User: The target is a CDI immunity protein domain-containing protein from Gilliamella, possibly just one domain of it.

Target sequence: MSNKIEWLSKVEKYIIENGGVDLYYLLETMYNEEKMNFLQFIYDASRGIGCDVHEGLGYALDQDYDSPDDFKNVDFYVGEMDSSELTPQHFVELMQVISDSYIDAHPKDKASIEHYMSKLRERYS

Starting minibinder: MDEDDEELLFELYDEFIERNGGDPDAFDLKEFTKFVQKYFKENGYSELALYRFIGLIYEEFSQ

A model of the two together, with the target as the first chain:
């Protein structure tokens, strides 16, 4: 229990049940390794840039490809597991849910998060 | 990694090696990952528990 962050764990069931287990695990791991910076995470996502948490865990968005037009699905790499399929539009929906919970816990970041969510939604509309 | 997770990890590892010719030098982490995925599905583990466990096996066996 002490290893969980409340704003993320509050939406755990919803995210996992709606195809977001990769995303949830990635964020959970970022927190557990003291690498969590959600504002930076969503800023990068709004620019089409994923992240690497550590060797064997990360995800990619369109600007991570040599040709961004090759981007079809949000690609997570989790150890040697085959990638699951998550559409960019569904990724945006999951990120909105997570962002809303983050804002409840961090109200001073609301304007920035909403701005980046708006850009992310426009990017993958 | 707690002792129960480590015990399960190496029990599955030993079983995987035995099923695949008993040759540890031929160990393939990607195939072991698939074996663990199947085991977790067949034994009713949650999807998140699987992901956490896959992280552990990668940490132990990736080199």

How does this design sit on the target?

Reply: It uses its second and third helices. Helix 2 lies against the target loop carrying Glu80, Met81 and Asp82. Helix 3 runs from a helical patch that includes the target's Val21, Asp22 and Tyr25, past strand residue Val78, to the loop at Glu55 and Gly56. All structures and outcomes here are computed, not measured by experiment.

User: If the E47Y variant were built, would it beat the starting design at binding?

Reply: Probably not; it is predicted to fall short. The binder's Glu47, in helix 3, rests against the target's Val21. With tyrosine the model finds no reliable placement for the binder, so the ring may be hard to accommodate.

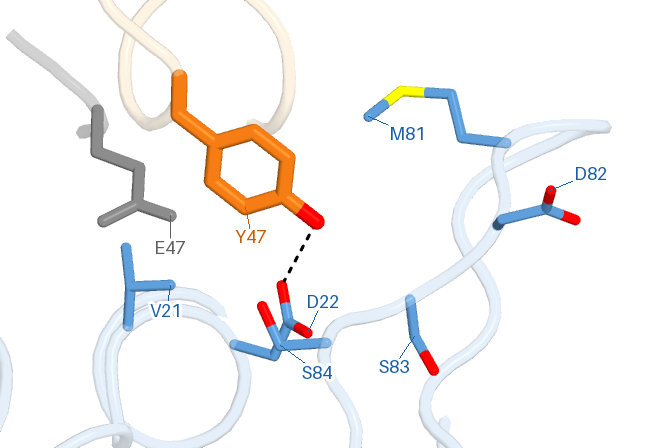
E47Y near the target's Val21, Asp22 and Met81, with the old side chain gray, the new one orange and target residues blue. The close-ups each come from a single predicted structure, whose polar contacts are dashed; a bond that most other predictions lack is treated as absent in the text.

User: Would you expect E47I to destabilise the complex?

Reply: Yes, the complex is likely destabilised, and its arrangement is again uncertain. Isoleucine seems a natural partner for the target's Val21, but both replacements remove a charge, so glutamate may offer more than that contact reveals.

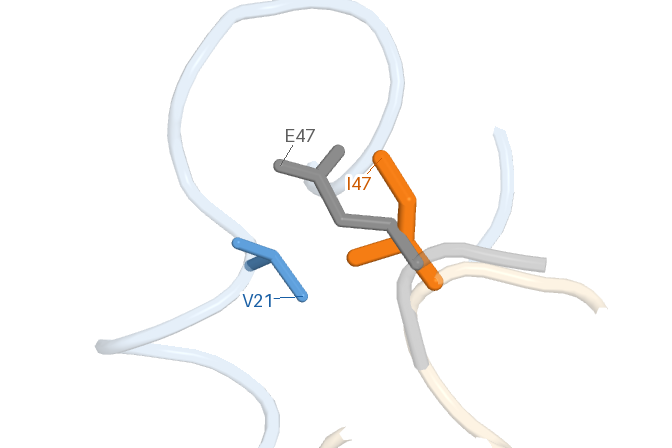
E47I beside the target's Val21.

User: If we swap in K34L and Y51M together, does the binder hold on any differently?

Reply: Yes, it is predicted to lose some hold. The binder's Lys34, in helix 2, has no steady target contact. Its Tyr51, in helix 3, touches the target's Val21, Tyr25, Val78 and Met81 and hydrogen-bonds to Asp22. Methionine cannot donate that bond, which may matter, but the variant has no trustworthy pose and neither mutation can be singled out.

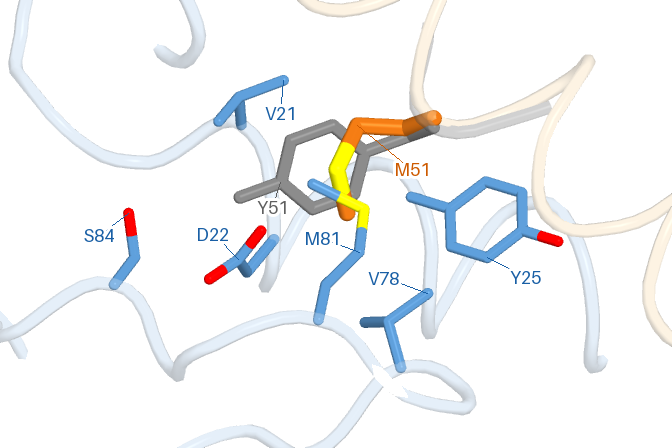
Y51M among the target's Val21, Asp22, Tyr25, Val78 and Met81.

User: Summarise the binding consequence of L48F.

Reply: Reduced binding is predicted. The binder's Leu48, in helix 3, nestles against the target's Ile16, Tyr24 and Tyr25. Phenylalanine is also hydrophobic, but leaves the docking unresolved, perhaps because its larger, flat ring fits this patch poorly.

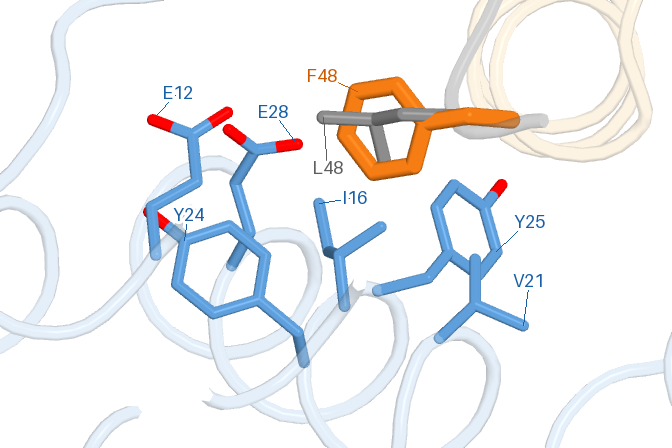
L48F facing the target's Ile16, Tyr24 and Tyr25.

User: What does L48A do to the interaction?

Reply: It is expected to loosen it. No dependable pose emerges, and alanine is probably too short to cover the target's Ile16 and the two tyrosines. With the phenylalanine result, this suggests that size and shape both count here.

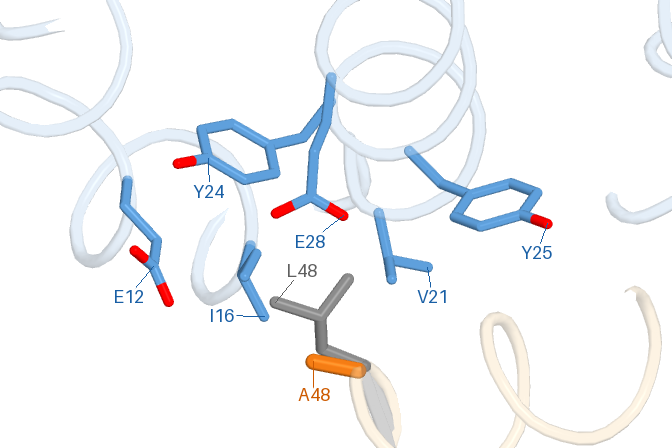
L48A, laid onto the earlier design's pose, near the target's Ile16, Tyr24 and Tyr25.

User: Would the A49D variant bind less well than the best design so far?

Reply: No, it is predicted to bind better, so A49D is carried forward. Neither alanine nor aspartate at this helix 3 position makes steady contact with the target, so the contacts don't explain the gain. A negative charge near the start of a helix can stabilise it, but that is only a possibility here.

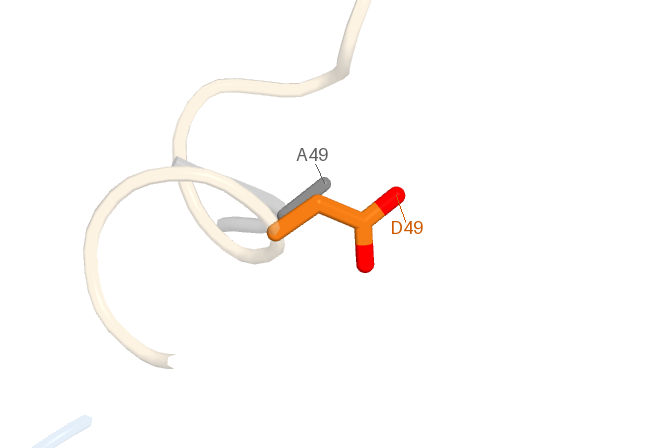
A49D, with no target residue close enough to be drawn.

User: Would a K30Q variant outdo that new best design?

Reply: Probably not; weaker binding is predicted. The binder's Lys30, in helix 2, forms a salt bridge with the target's Asp82. Neutral glutamine gives up that bridge and only grazes Glu80, suggesting that this acidic loop favors a positive partner.

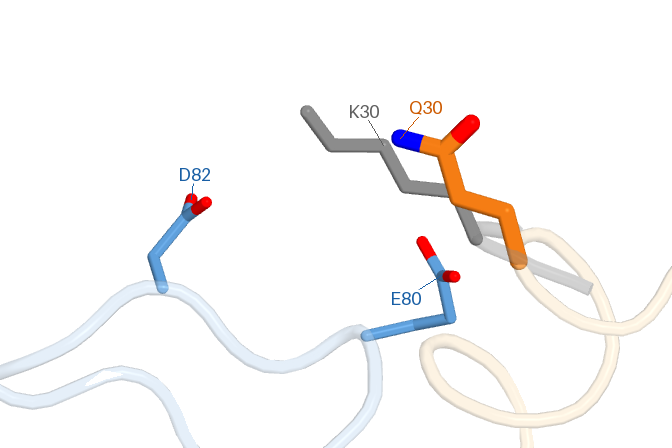
K30Q beside the target's Glu80 and Asp82.

User: Would you expect K30N to destabilise the complex?

Reply: Yes, it is likely destabilised severely, and the model cannot place the binder with confidence. Asparagine also lacks the charge to pair with the target's Asp82, and being shorter than glutamine, it may struggle to reach the loop at all.

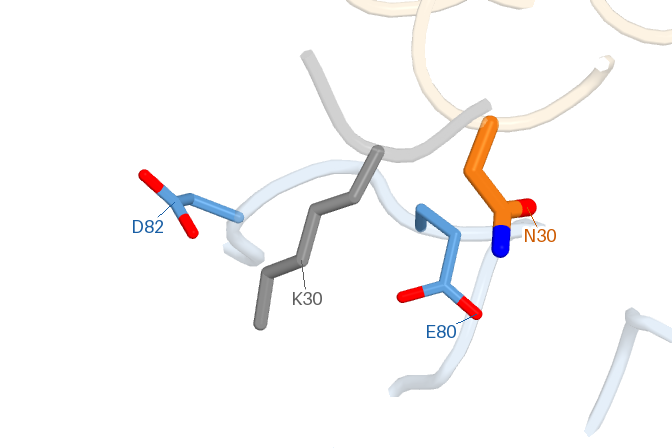
K30N near the target's Glu80 and Asp82.

User: With L29V and E47D swapped in, does the grip change?

Reply: Yes, it is predicted to weaken greatly. The binder's Leu29, in helix 2, leans on the target's Glu80, and its Glu47 on Val21. Both replacements are shorter and less favorable in helices, even though aspartate keeps the charge. Without a reliable pose or separate variants, the loss can't be assigned to either.

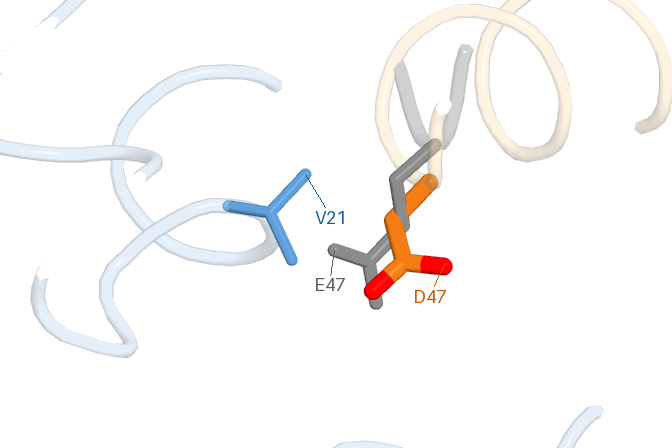
E47D beside the target's Val21.

User: Sum up the effect of R52L on binding.

Reply: Sharply reduced binding, by prediction. The binder's Arg52, in helix 3, lies against the target's Tyr25 and forms a salt bridge with Glu28. The leucine variant has no settled pose. Leucine could offer a nonpolar surface to the ring but no charge to Glu28, a plausible reason for the drop.

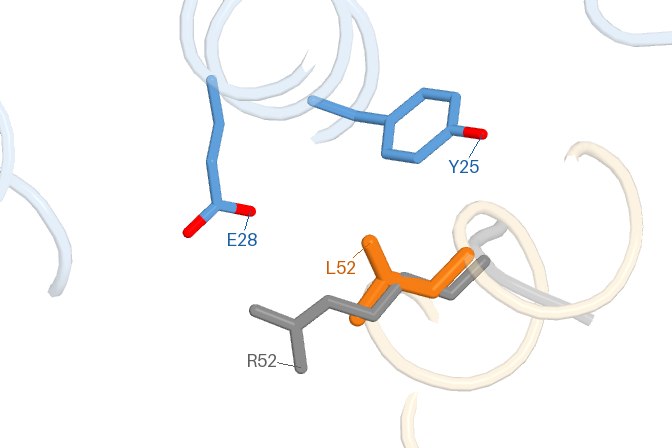
R52L near the target's Tyr25 and Glu28.

User: What does I54W do to the interaction?

Reply: It is expected to loosen it a great deal. The binder's Ile54, in helix 3, makes hydrophobic contact with the target's Val78 and Met81. With tryptophan the binding arrangement becomes unclear, perhaps because the double ring crowds a space suited to a compact side chain.

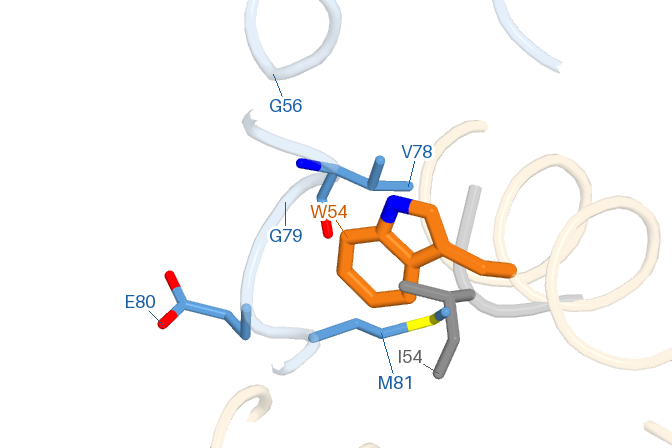
I54W beside the target's Val78 and Met81.

User: Would the Y51R variant bind less well than the best design so far?

Reply: No, it is predicted to bind far better, and Y51R joins A49D. The binder's Arg51 keeps tyrosine's contacts with the target's Val21, Tyr25, Val78 and Met81. The hydrogen bond to Asp22 becomes a salt bridge, and a backbone hydrogen bond with Tyr25 appears. Arginine probably suits this mixed site because its long stem serves the nonpolar neighbours while its charged tip pairs with the acid.

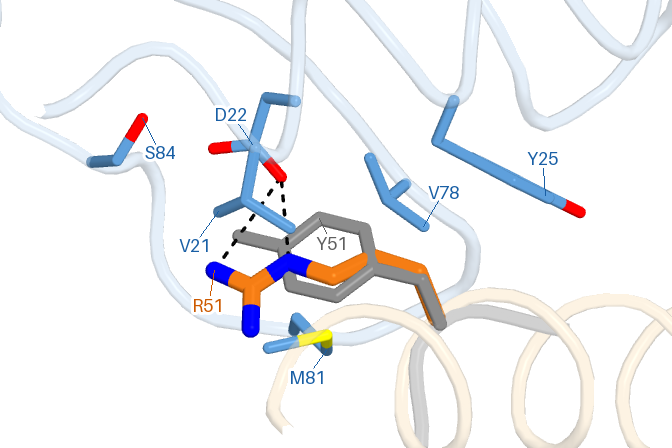
Y51R among the target's Val21, Asp22, Tyr25, Val78 and Met81.

User: If G55M were added to that design, would it bind more tightly?

Reply: Probably not; the two are predicted to be about even, so glycine stays. The binder's Gly55, in helix 3, just brushes the target's Tyr25, whereas methionine settles against Tyr25, Gly56 and Val78. However, the binder's Lys30 loses its contact with Glu80, and Arg51 its backbone hydrogen bond with Tyr25. Gains and losses may cancel.

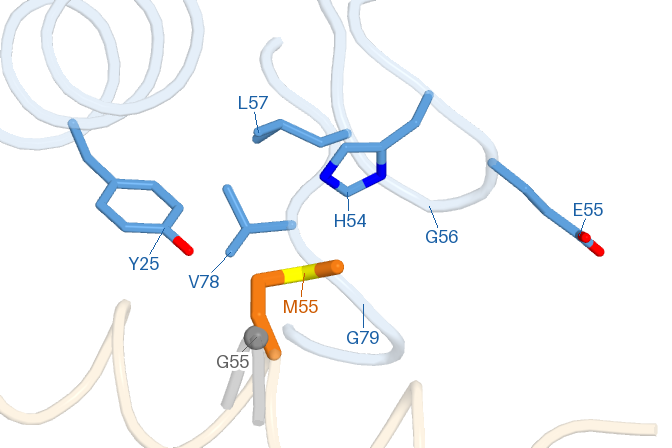
G55M near the target's Tyr25, Gly56 and Val78.

User: Would you expect L48Q to destabilise the complex?

Reply: Yes, it is likely destabilised badly. In the best design so far, the binder's Leu48 touches the target's Val21 as well as Ile16, Tyr24 and Tyr25. Glutamine yields no convincing pose. It is close to leucine in size, so its polar amide is the likely mismatch with this hydrophobic patch.

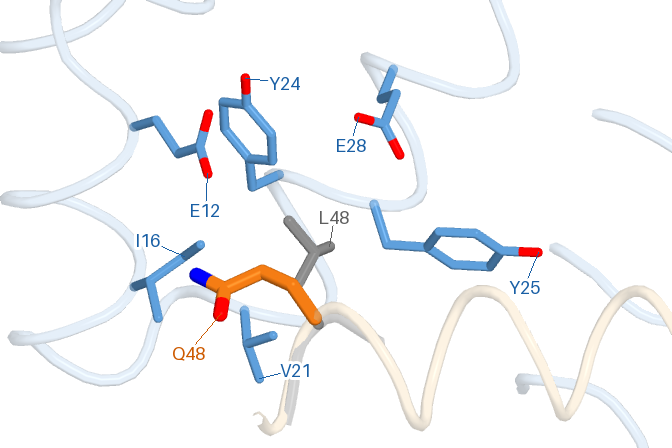
L48Q, laid onto the earlier design's pose, near the target's Ile16, Val21, Tyr24 and Tyr25.

User: If we swap in L29G and K30Q, does the binder hold on differently?

Reply: Yes, it is predicted to lose much of its hold. Where the binder's Leu29 rested on the target's Glu80, glycine hardly reaches it. Gln30 touches Glu80 and makes a backbone hydrogen bond with it, but the salt bridge to Asp82 is gone. K30Q alone was already unfavorable in an earlier design, and glycine may add to the cost by removing contact and loosening helix 2.

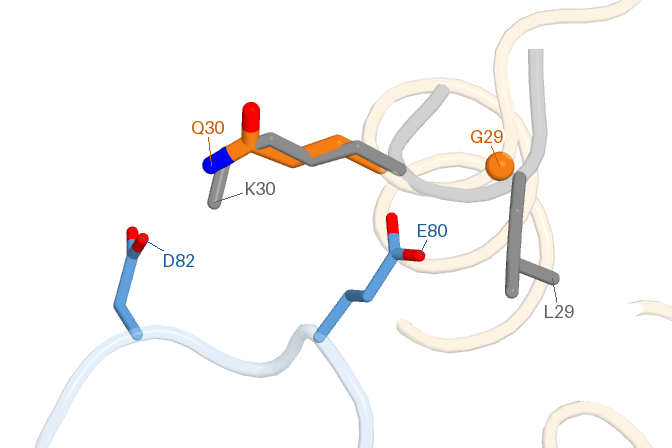
K30Q and L29G beside the target's Glu80 and Asp82.

User: Summarise the binding consequence of R19E with I57V.

Reply: Enhanced binding is predicted, and both are kept. Neither position 19 in the binder's helix 1 nor position 57 in helix 3 contacts the target steadily, before or after. Elsewhere, the binder's Lys30 gains a hydrogen bond to the backbone of the target's Glu80. The effect may be an indirect adjustment of the fit, and neither mutation can be credited alone.

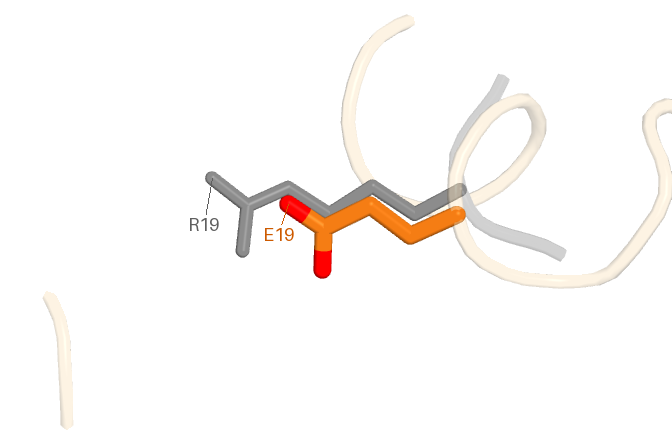
R19E, with no target residue close enough to be drawn.

User: Which design comes out best overall?

Reply: The one carrying R19E, A49D, Y51R and I57V. It is predicted to bind far better than the start, with a confidently modelled interface.

Final sequence: MDEDDEELLFELYDEFIEENGGDPDAFDLKEFTKFVQKYFKENGYSELDLRRFIGLVYEEFSQ

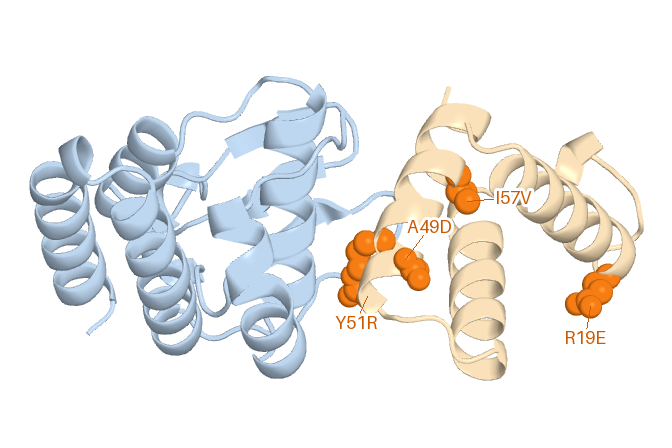
The final complex, with the target pale blue, the binder pale orange and side chains that differ from the start as orange spheres.

User: So what does this target want from a binder?

Reply: The predictions favor positive side chains facing its acids: the binder's Lys30 with the target's Asp82, Arg51 with Asp22, and Arg52 with Glu28. Arg51 brings the clearest gain, combining charge with nonpolar contact. They also favor medium-sized aliphatic residues on the hydrophobic patches: the binder's Leu48 against Ile16, Val21, Tyr24 and Tyr25, and Ile54 against Val78 and Met81.

Around these, glutamate is preferred at binder position 47, and Leu29 seems worth keeping, though it was only changed in pairs. The binder's Thr33, Gln37, Leu50 and Tyr58 complete the interface, mostly along the target's loops, but remain untested.

The predictions argue against neutral replacements at binder positions 30 and 52, large rings at 47, 48 and 54, and a tiny or polar residue at 48. Extra contact, as at 55, need not improve predicted binding, while changes away from the interface sometimes do.